# Single replacements in a minibinder against a RelE/StbE toxin

The target is an addiction module toxin of the RelE/StbE family, from Thermodesulfobacteriota.

Target sequence: MIWRVEFDDRARKELRRLDRQAQANILRYLRDRICTPEDPRRFGDPLRKNMSGFWKYRTGPYRIICDIQECVVTVRIVRIGHRKNIYTT

Starting minibinder, 71 residues: MKETFKELLEEHKDNFNSEEMAKKIKKGFKENGIEDELKQVKMVFDLVIVMIDLSDKDIEKYIELINKVFQ

Computed backbone of the complex, before any changes:
Amino acid sequence: MIWRVEFDDRARKELRRLDRQAQANILRYLRDRICTPEDPRRFGDPLRKNMSGFWKYRTGPYRIICDIQECVVTVRIVRIGHRKNIYTT
Amino acid sequence: MKETFKELLEEHKDNFNSEEMAKKIKKGFKENGIEDELKQVKMVFDLVIVMIDLSDKDIEKYIELINKVFQ
Repeated sequence: MIWRVEFDDRARKELRRLDRQAQANILRYLRDRICTPEDPRRFGDPLRKNMSGFWKYRTGPYRIICDIQECVVTVRIVRIGHRKNIYTT
Repeated sequence: MKETFKELLEEHKDNFNSEEMAKKIKKGFKENGIEDELKQVKMVFDLVIVMIDLSDKDIEKYIELINKVFQ
């Protein structure tokens, strides 16, 4: 059983705004690090304060914020963006 | 599986239907004896990445393909 990835509407729009190279790099990150049988938390950092319960991944200058849904073995991507544009969230 | 992906890339140029593409991908996996889910996921991600490189088309539609193959 492998972890699956789903994208929220906001994350899809945020990914669309990035250039094609960034889009491909983020998809490669998800392919290699998240969509595996292993625990998706192993590469992430838990968020705190107003984002408690969410997790963050880093790939180059980009950040991926997700909700990890254990019972359905799914990582739900809620935000994607450049580190300068994704503060507090 | 090479021939299946080649046909899908041609279809991507003219008319994209994620439901139909997902069915063809699943059929191709079965016909080529590709049963390992991890391998299947990597191949589908790689196909989507190629489609993004070849087209100005909306990435939102291509992401949907990933979900539909593995429903």

All structures and binding outcomes here are computed predictions, and none has been measured.

## V41T

V41, in the binder's third helix, rests against I2 and C35 of the target. How does replacing it with threonine alter the interaction?

The predicted interaction is enhanced, and V41T becomes the running best. T41 keeps the same partners, while binder E37 gains a hydrogen bond to the backbone of target I2 and binder F70 settles against target R4. Threonine is about the size of valine, so it may add polarity without crowding its neighbours.

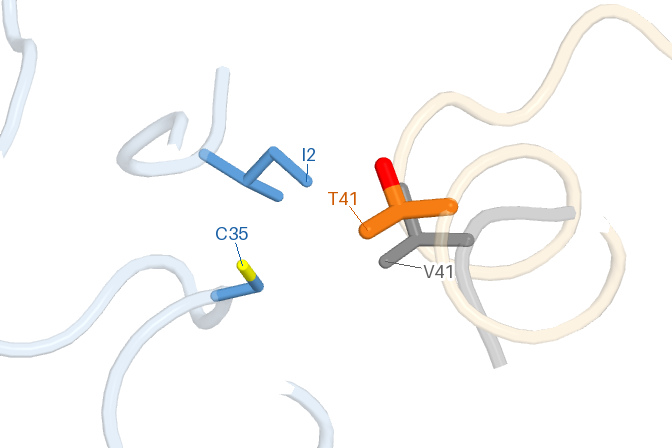
V41T beside target I2 and C35, with the old side chain in gray, the new one in orange and target residues in blue. Here and below, any dashes link polar atoms that lie close in one sampled model; the description keeps to bonds found in a majority of the models.

## E60D

E60, in the binder's fourth helix, lies along target R12, K13 and R16 and forms salt bridges with the arginines. Does shortening it to aspartate disrupt association?

Yes, association is predicted to suffer, so E60 stays. D60 keeps its packing and salt bridge with R12 but no longer reaches K13 or R16. Since the charge is unchanged, the missing length is the likely cause.

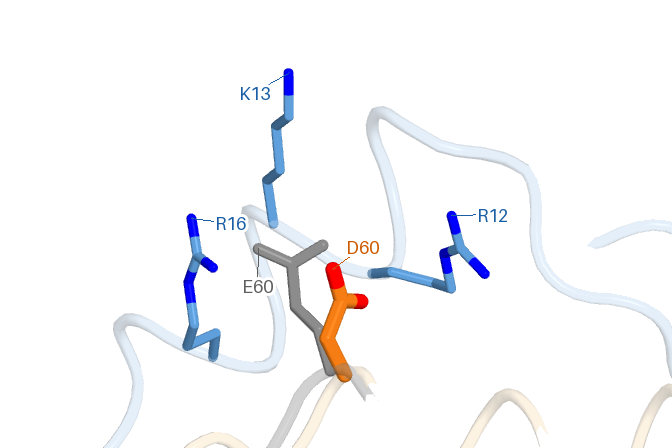
E60D with target R12, K13 and R16.

## S55E

S55 sits in a binder loop and only grazes target R20. Is a glutamate here an improvement over the running best?

No, it is predicted to be on par, and serine is kept. E55 also just brushes R20. An acid near an arginine can look promising, but no salt bridge forms, which probably explains why the added charge earns nothing.

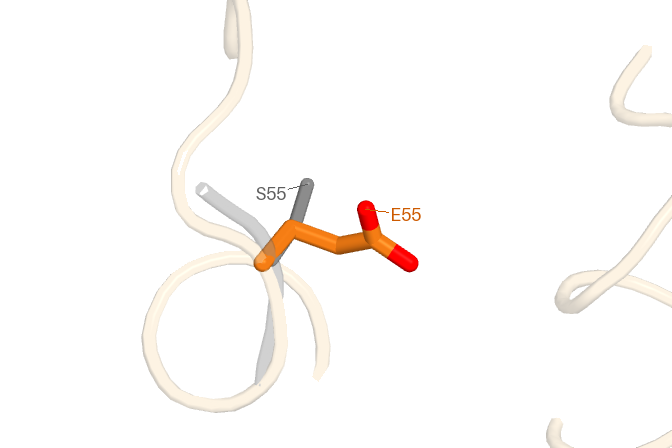
S55E, with no target residue close enough to be drawn.

## I63F

I63, in the binder's fourth helix, nestles among target F7, R12, L15 and L27. Would phenylalanine make binding worse or better?

Neither, by prediction, so I63 stays. The ring gives up F7 and picks up target R16 and Q23. Meanwhile, binder I59 loses touch with target L15 and Q23, and binder F70 stops packing against target R4. The gains and losses appear to cancel.

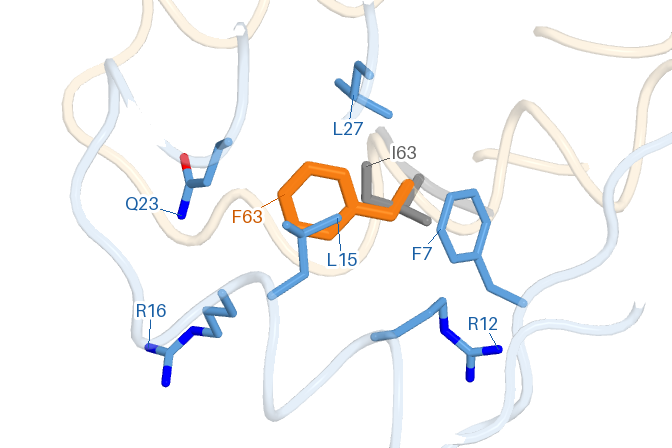
I63F among target F7, R12, L15, R16, Q23 and L27.

## K42Q

K42, in the binder's third helix, leans against target R31. Where does a replacement with glutamine belong: stronger binder, weaker binder or no change?

No change is predicted, and the replacement is set aside. Q42 leans on R31 as lysine did. Removing a positive charge beside an arginine brings no evident benefit, suggesting that this contact depends little on charge.

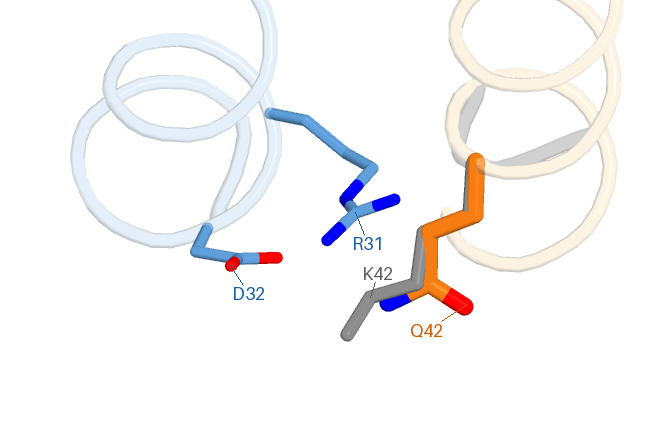
K42Q beside target R31 and D32.

## E37L

E37, in the binder's third helix, forms a salt bridge with target R4, touches target I2 and hydrogen-bonds to its backbone. Is leucine tolerated without loss of affinity?

No, predicted affinity falls sharply, and E37 is retained. The variant cannot be placed reliably on the target, so its contacts are unknown. Leucine's side chain can make neither the salt bridge nor the hydrogen bond, which plausibly accounts for part of the loss.

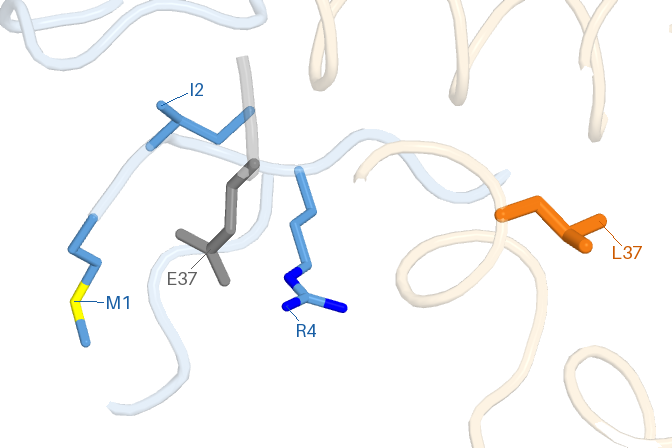
E37L laid onto the earlier design's pose, with target M1, I2 and R4.

## T41F

The binder's T41, carried forward from the first trial, sits against target I2 and C35. What does phenylalanine do to the interaction?

The modelled interaction is greatly diminished, so threonine stays. F41 keeps those partners and adds target R4 and V5. Elsewhere, binder E37 loses its hydrogen bond to target I2, and binder F45 and N67 part from target L30 and E6, respectively. The bulky ring seems to make its own contacts by displacing others.

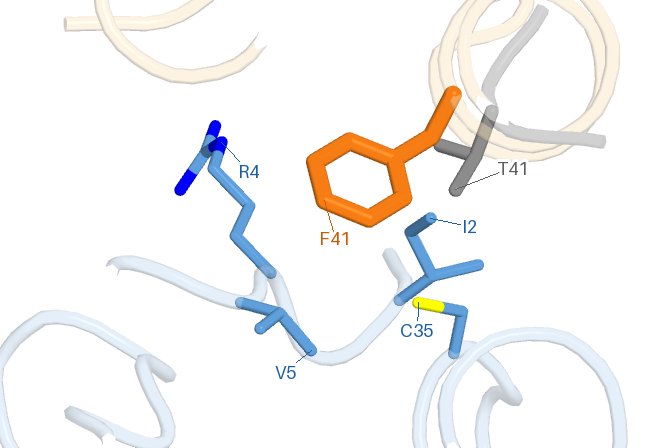
T41F with target I2, R4, V5 and C35.

## I49W

I49, in the binder's third helix, makes a hydrophobic contact with target L27. Does enlarging it to tryptophan disrupt association?

Yes, the computed association is weaker, and I49 remains. W49 still meets L27 and spreads onto target R20, Q23 and A24. These wider contacts do not explain the loss, though a broad, rigid ring may fit this helical surface less comfortably than isoleucine.

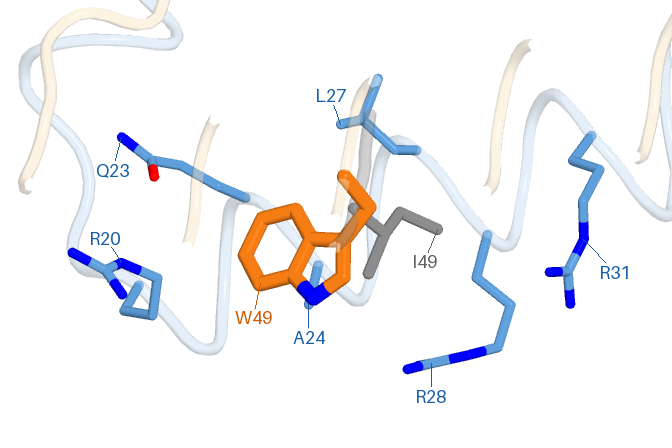
I49W with target R20, Q23, A24, L27, R28 and R31.

## F45R

F45, in the binder's third helix, lies against target L27, L30, R31 and C35. Does arginine here improve on the running best?

No, it is predicted to be a large step backward, and F45 is kept. No dependable bound arrangement emerges for the variant. The patch under the ring is largely nonpolar and its charged member, R31, is positive, so arginine is probably a poor match on both grounds.

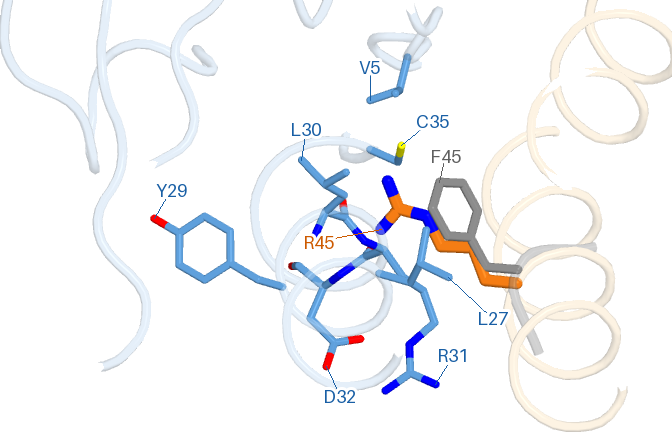
F45R laid onto the earlier design's pose, with target residues including L27, L30, R31 and C35.

## F70D

F70, near the end of the binder's fourth helix, meets target R4 through packing and a backbone hydrogen bond. Would aspartate make the design a worse binder or a better one?

Worse, according to the prediction, so F70 stays. D70 hardly reaches R4 and forms no salt bridge despite its opposite charge. A larger nonpolar side chain may be better at holding this end of the helix against the target.

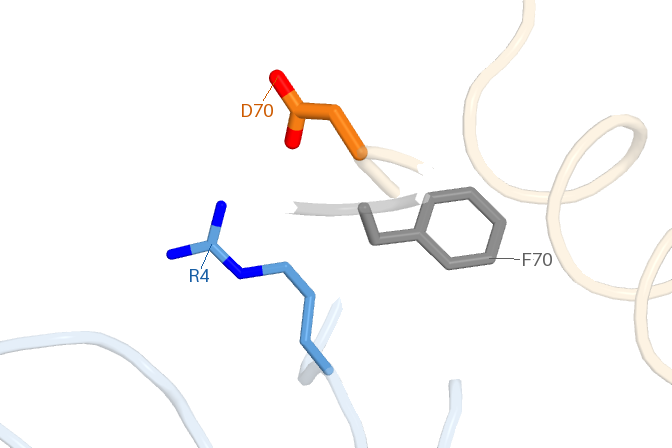
F70D beside target R4.

## D46Y

D46, in the binder's third helix, forms a salt bridge with target R31. Does tyrosine give a stronger binder, a weaker binder or no change?

A much weaker binder is predicted, and D46 is retained. Y46 finds no lasting partner on the target, and neighbouring binder F45 loses contact with target L30. The salt bridge probably matters both for its own attraction and for keeping the adjacent ring seated.

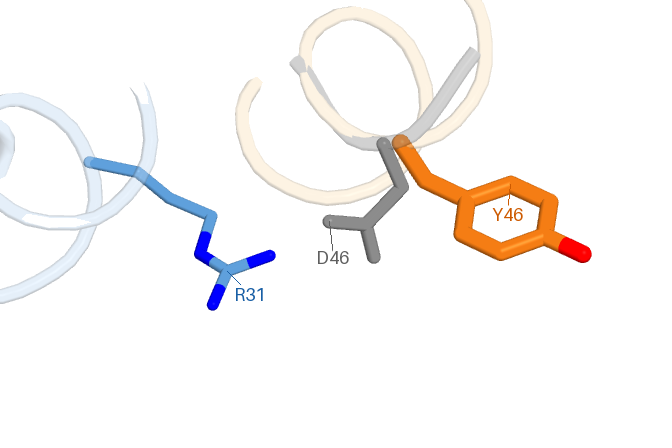
D46Y beside target R31.

## E37I

The binder's E37 still pairs with target R4 and engages target I2 through packing and a hydrogen bond. Can it become isoleucine without loss of affinity?

No, affinity is expected to drop, so glutamate stays. I37 touches I2 but makes neither polar interaction, and binder F70 no longer packs against R4. The penalty is milder than with leucine, yet both replacements suggest that hydrophobic contact cannot stand in for this carboxylate.

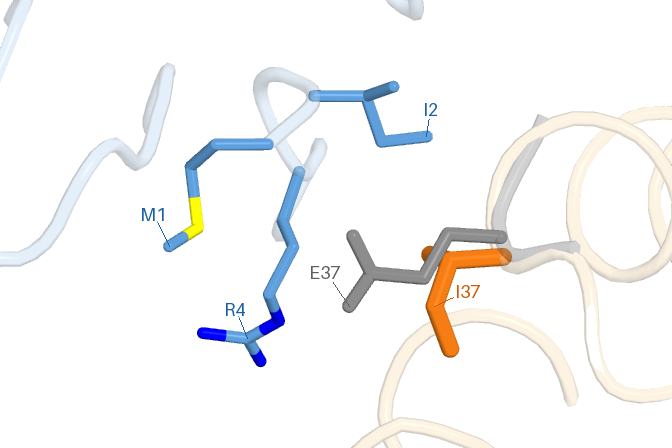
E37I with target M1, I2 and R4.

## E60R

Binder E60 runs alongside target R12, K13 and R16, making salt bridges to R12 and R16. How does reversing its charge with arginine affect the interaction?

The predicted interaction is essentially unaltered, and the running best keeps E60. R60 lies against the same residues, although its positive charge is now close to K13 and R16. Taken with E60D, this suggests that reach and packing count for more here than the sign of the charge.

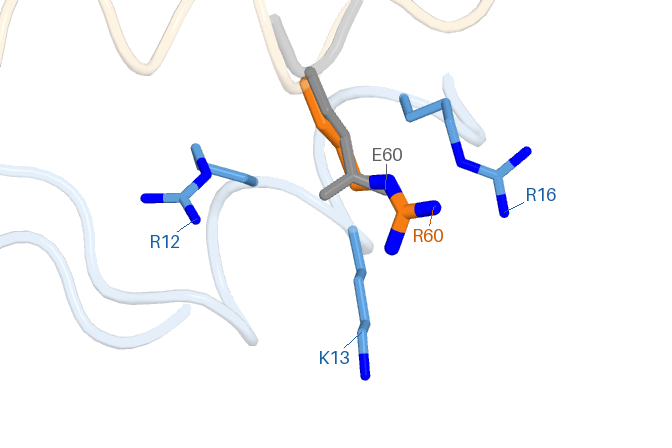
E60R with target R12, K13 and R16.

## D56Y

D56, in the loop between the binder's third and fourth helices, forms a salt bridge with target R20. Is association disrupted when it becomes tyrosine?

Yes, the modelled association weakens, and D56 remains. Y56 rests against R20, but the charge pairing is gone. Aromatic rings can sit favorably on arginine, though here that contact seems to be worth less than the salt bridge.

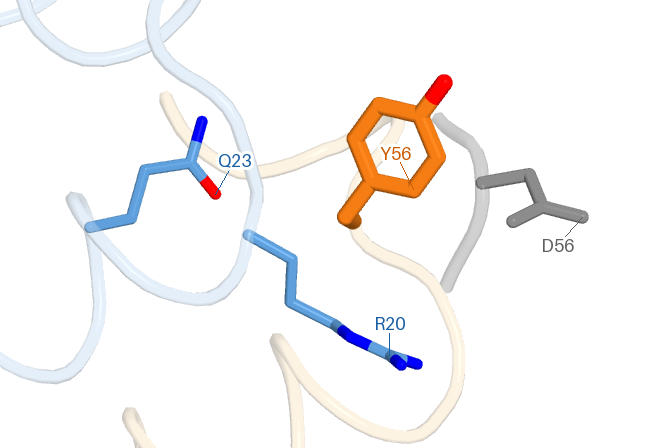
D56Y with target R20 and Q23, the old binder laid onto the new pose.

## I52W

I52, in the binder's third helix, makes only glancing contact with target R20, Q23 and L27. Is tryptophan an improvement over the running best?

No, the prediction is a major step backward, and the replacement is dropped. W52 presses against target R20, Q23 and A24, with a backbone hydrogen bond to R20 and a hydrogen bond to Q23. Binder D58 also meets target R16.

However, binder E37 loses its hydrogen bond to target I2, and binder F45 and E60 lose target L30 and K13, respectively. Making room for so large a ring may strain the fit across the interface.

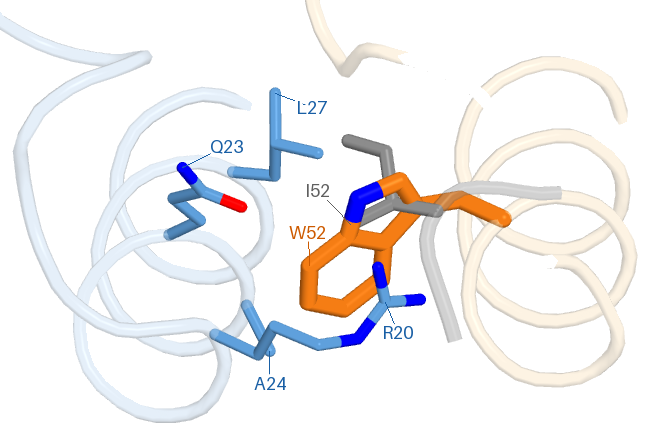
I52W with target R20, Q23, A24 and L27.

## I52L

The same binder residue, I52, with its light touch on target R20, Q23 and L27, now becomes leucine. Would that make binding worse or better?

Better, by prediction, and I52L joins V41T in the running best. L52 fits against target R20, Q23 and A24 and makes a backbone hydrogen bond to R20. Leucine branches farther from the backbone than isoleucine, which may let it reach this surface without tryptophan's bulk.

Other contacts shift too. Binder L38 and D58 gain packing with target P37 and R16, respectively, and binder T41 trades contact with target C35 for a hydrogen bond to target R4. Binder E37 loses its hydrogen bond to target I2, and binder K42 leaves target R31, so neither contact seems essential.

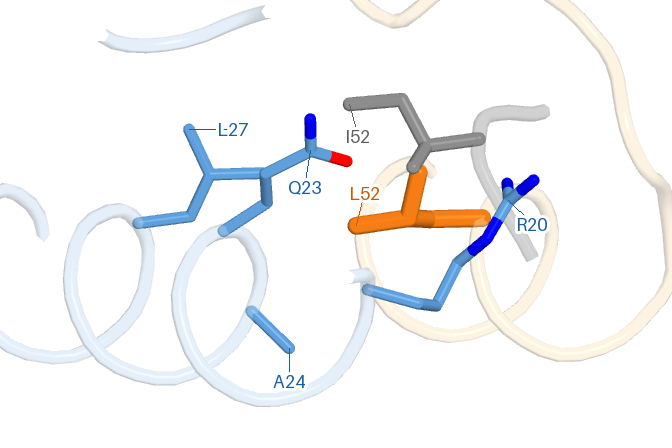
I52L with target R20, Q23, A24 and L27.

## I25V

I25, in the binder's second helix, has no persistent contact with the target. Does trimming it to valine count as stronger binding, weaker binding or no change?

Weaker binding is predicted, so I25 stays. V25 also makes no lasting target contact, yet the interface shifts. Binder L38 leaves target P37, and the binder loses T41's hydrogen bond to target R4 and E60's salt bridge to target R12. In exchange, T41 touches target C35, and binder I63 touches target R12 and L15. The effect is presumably indirect, perhaps through the packing of the binder's own helices.

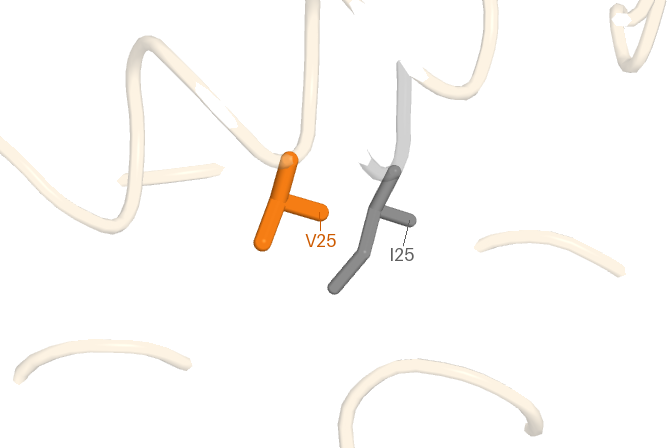
I25V, with no target residue near enough to be drawn.

## T41Y

In the running best, binder T41 hydrogen-bonds to target R4. Is tyrosine, which also carries a hydroxyl, tolerated without loss of affinity?

No, computed affinity is lost, and T41 is kept. Y41 lies against target I2, R4 and C35 and hydrogen-bonds to the backbone of target V5. Binder K42, F45 and I63 gain contacts, but binder L38 and D58 lose packing, and binder S55 loses its backbone hydrogen bond to target R20. As with phenylalanine, a large ring here seems to unsettle the wider interface.

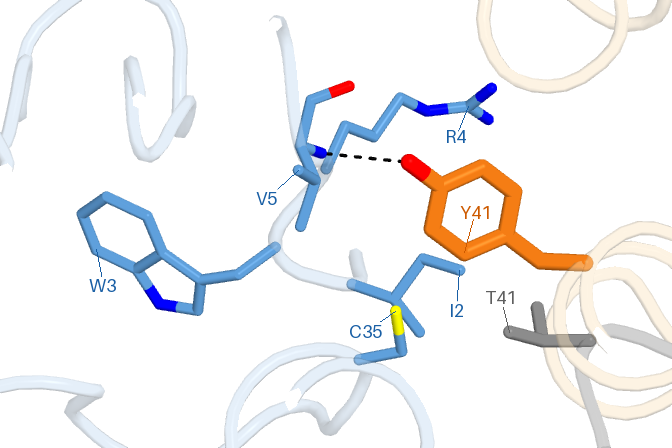
T41Y with target I2, W3, R4, V5 and C35.

## F70L

The binder's F70 rests against target R4. How does replacing it with leucine change the interaction?

It leaves the predicted interaction about the same, so F70 remains. L70 makes a backbone hydrogen bond to R4. Binder K42 regains target R31, and binder D53 and D56 gain polar contacts with target R20, while binder L38, T41 and S55 give up contacts. Set beside F70D, this suggests that the position favors a hydrophobic side chain but does not need a ring.

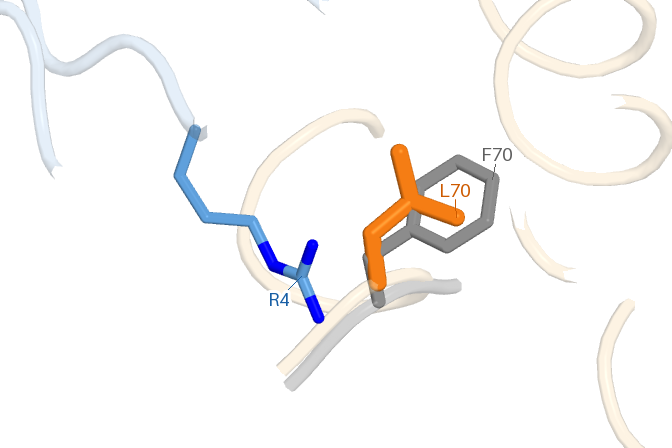
F70L beside target R4.

## The final design

The overall best is V41T/I52L. It is predicted to bind far better than the starting design, and its interface is modelled with confidence.

Final sequence: MKETFKELLEEHKDNFNSEEMAKKIKKGFKENGIEDELKQTKMVFDLVIVMLDLSDKDIEKYIELINKVFQ

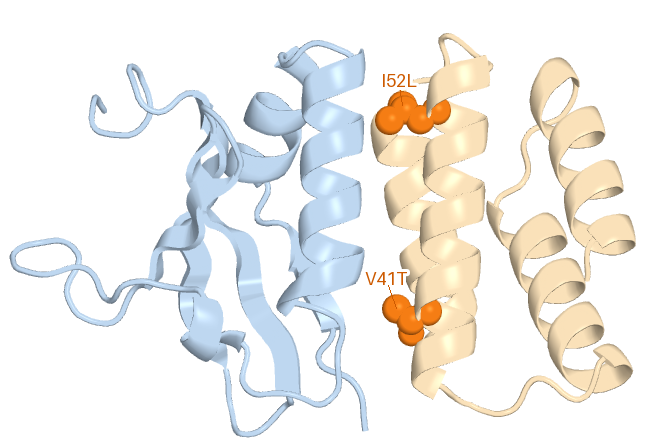
The whole final complex, with the target in pale blue, the binder in pale orange and the V41T/I52L side chains as orange spheres.

## What this target wants from a binder

The predictions favor well-fitted hydrophobic side chains flanked by acids that meet the target's arginines. On the binder's third helix, F45 covers target L27, L30, R31 and C35, I49 meets target L27 and R28, and leucine at 52 suits target R20, Q23 and A24. Binder position 41 does best with a small threonine.

The acids most worth keeping are binder E37 and D46, paired with target R4 and R31. Aspartate is also preferred to tyrosine at binder position 56, although its salt bridge is absent from the final model.

The binder's fourth helix, where I59 and I63 add hydrophobic contact, looks more forgiving. Position 60 appears to need length more than a particular charge, 63 accepts isoleucine or phenylalanine, and 70 accepts phenylalanine or leucine.

The predictions disfavor large aromatic rings at binder positions 41, 49 and 52, arginine at 45, aspartate at 60 or 70, and trimming I25 to valine away from the interface. A side chain that touches more of the target can still lower predicted affinity, so each replacement is best judged by the fit of the whole interface.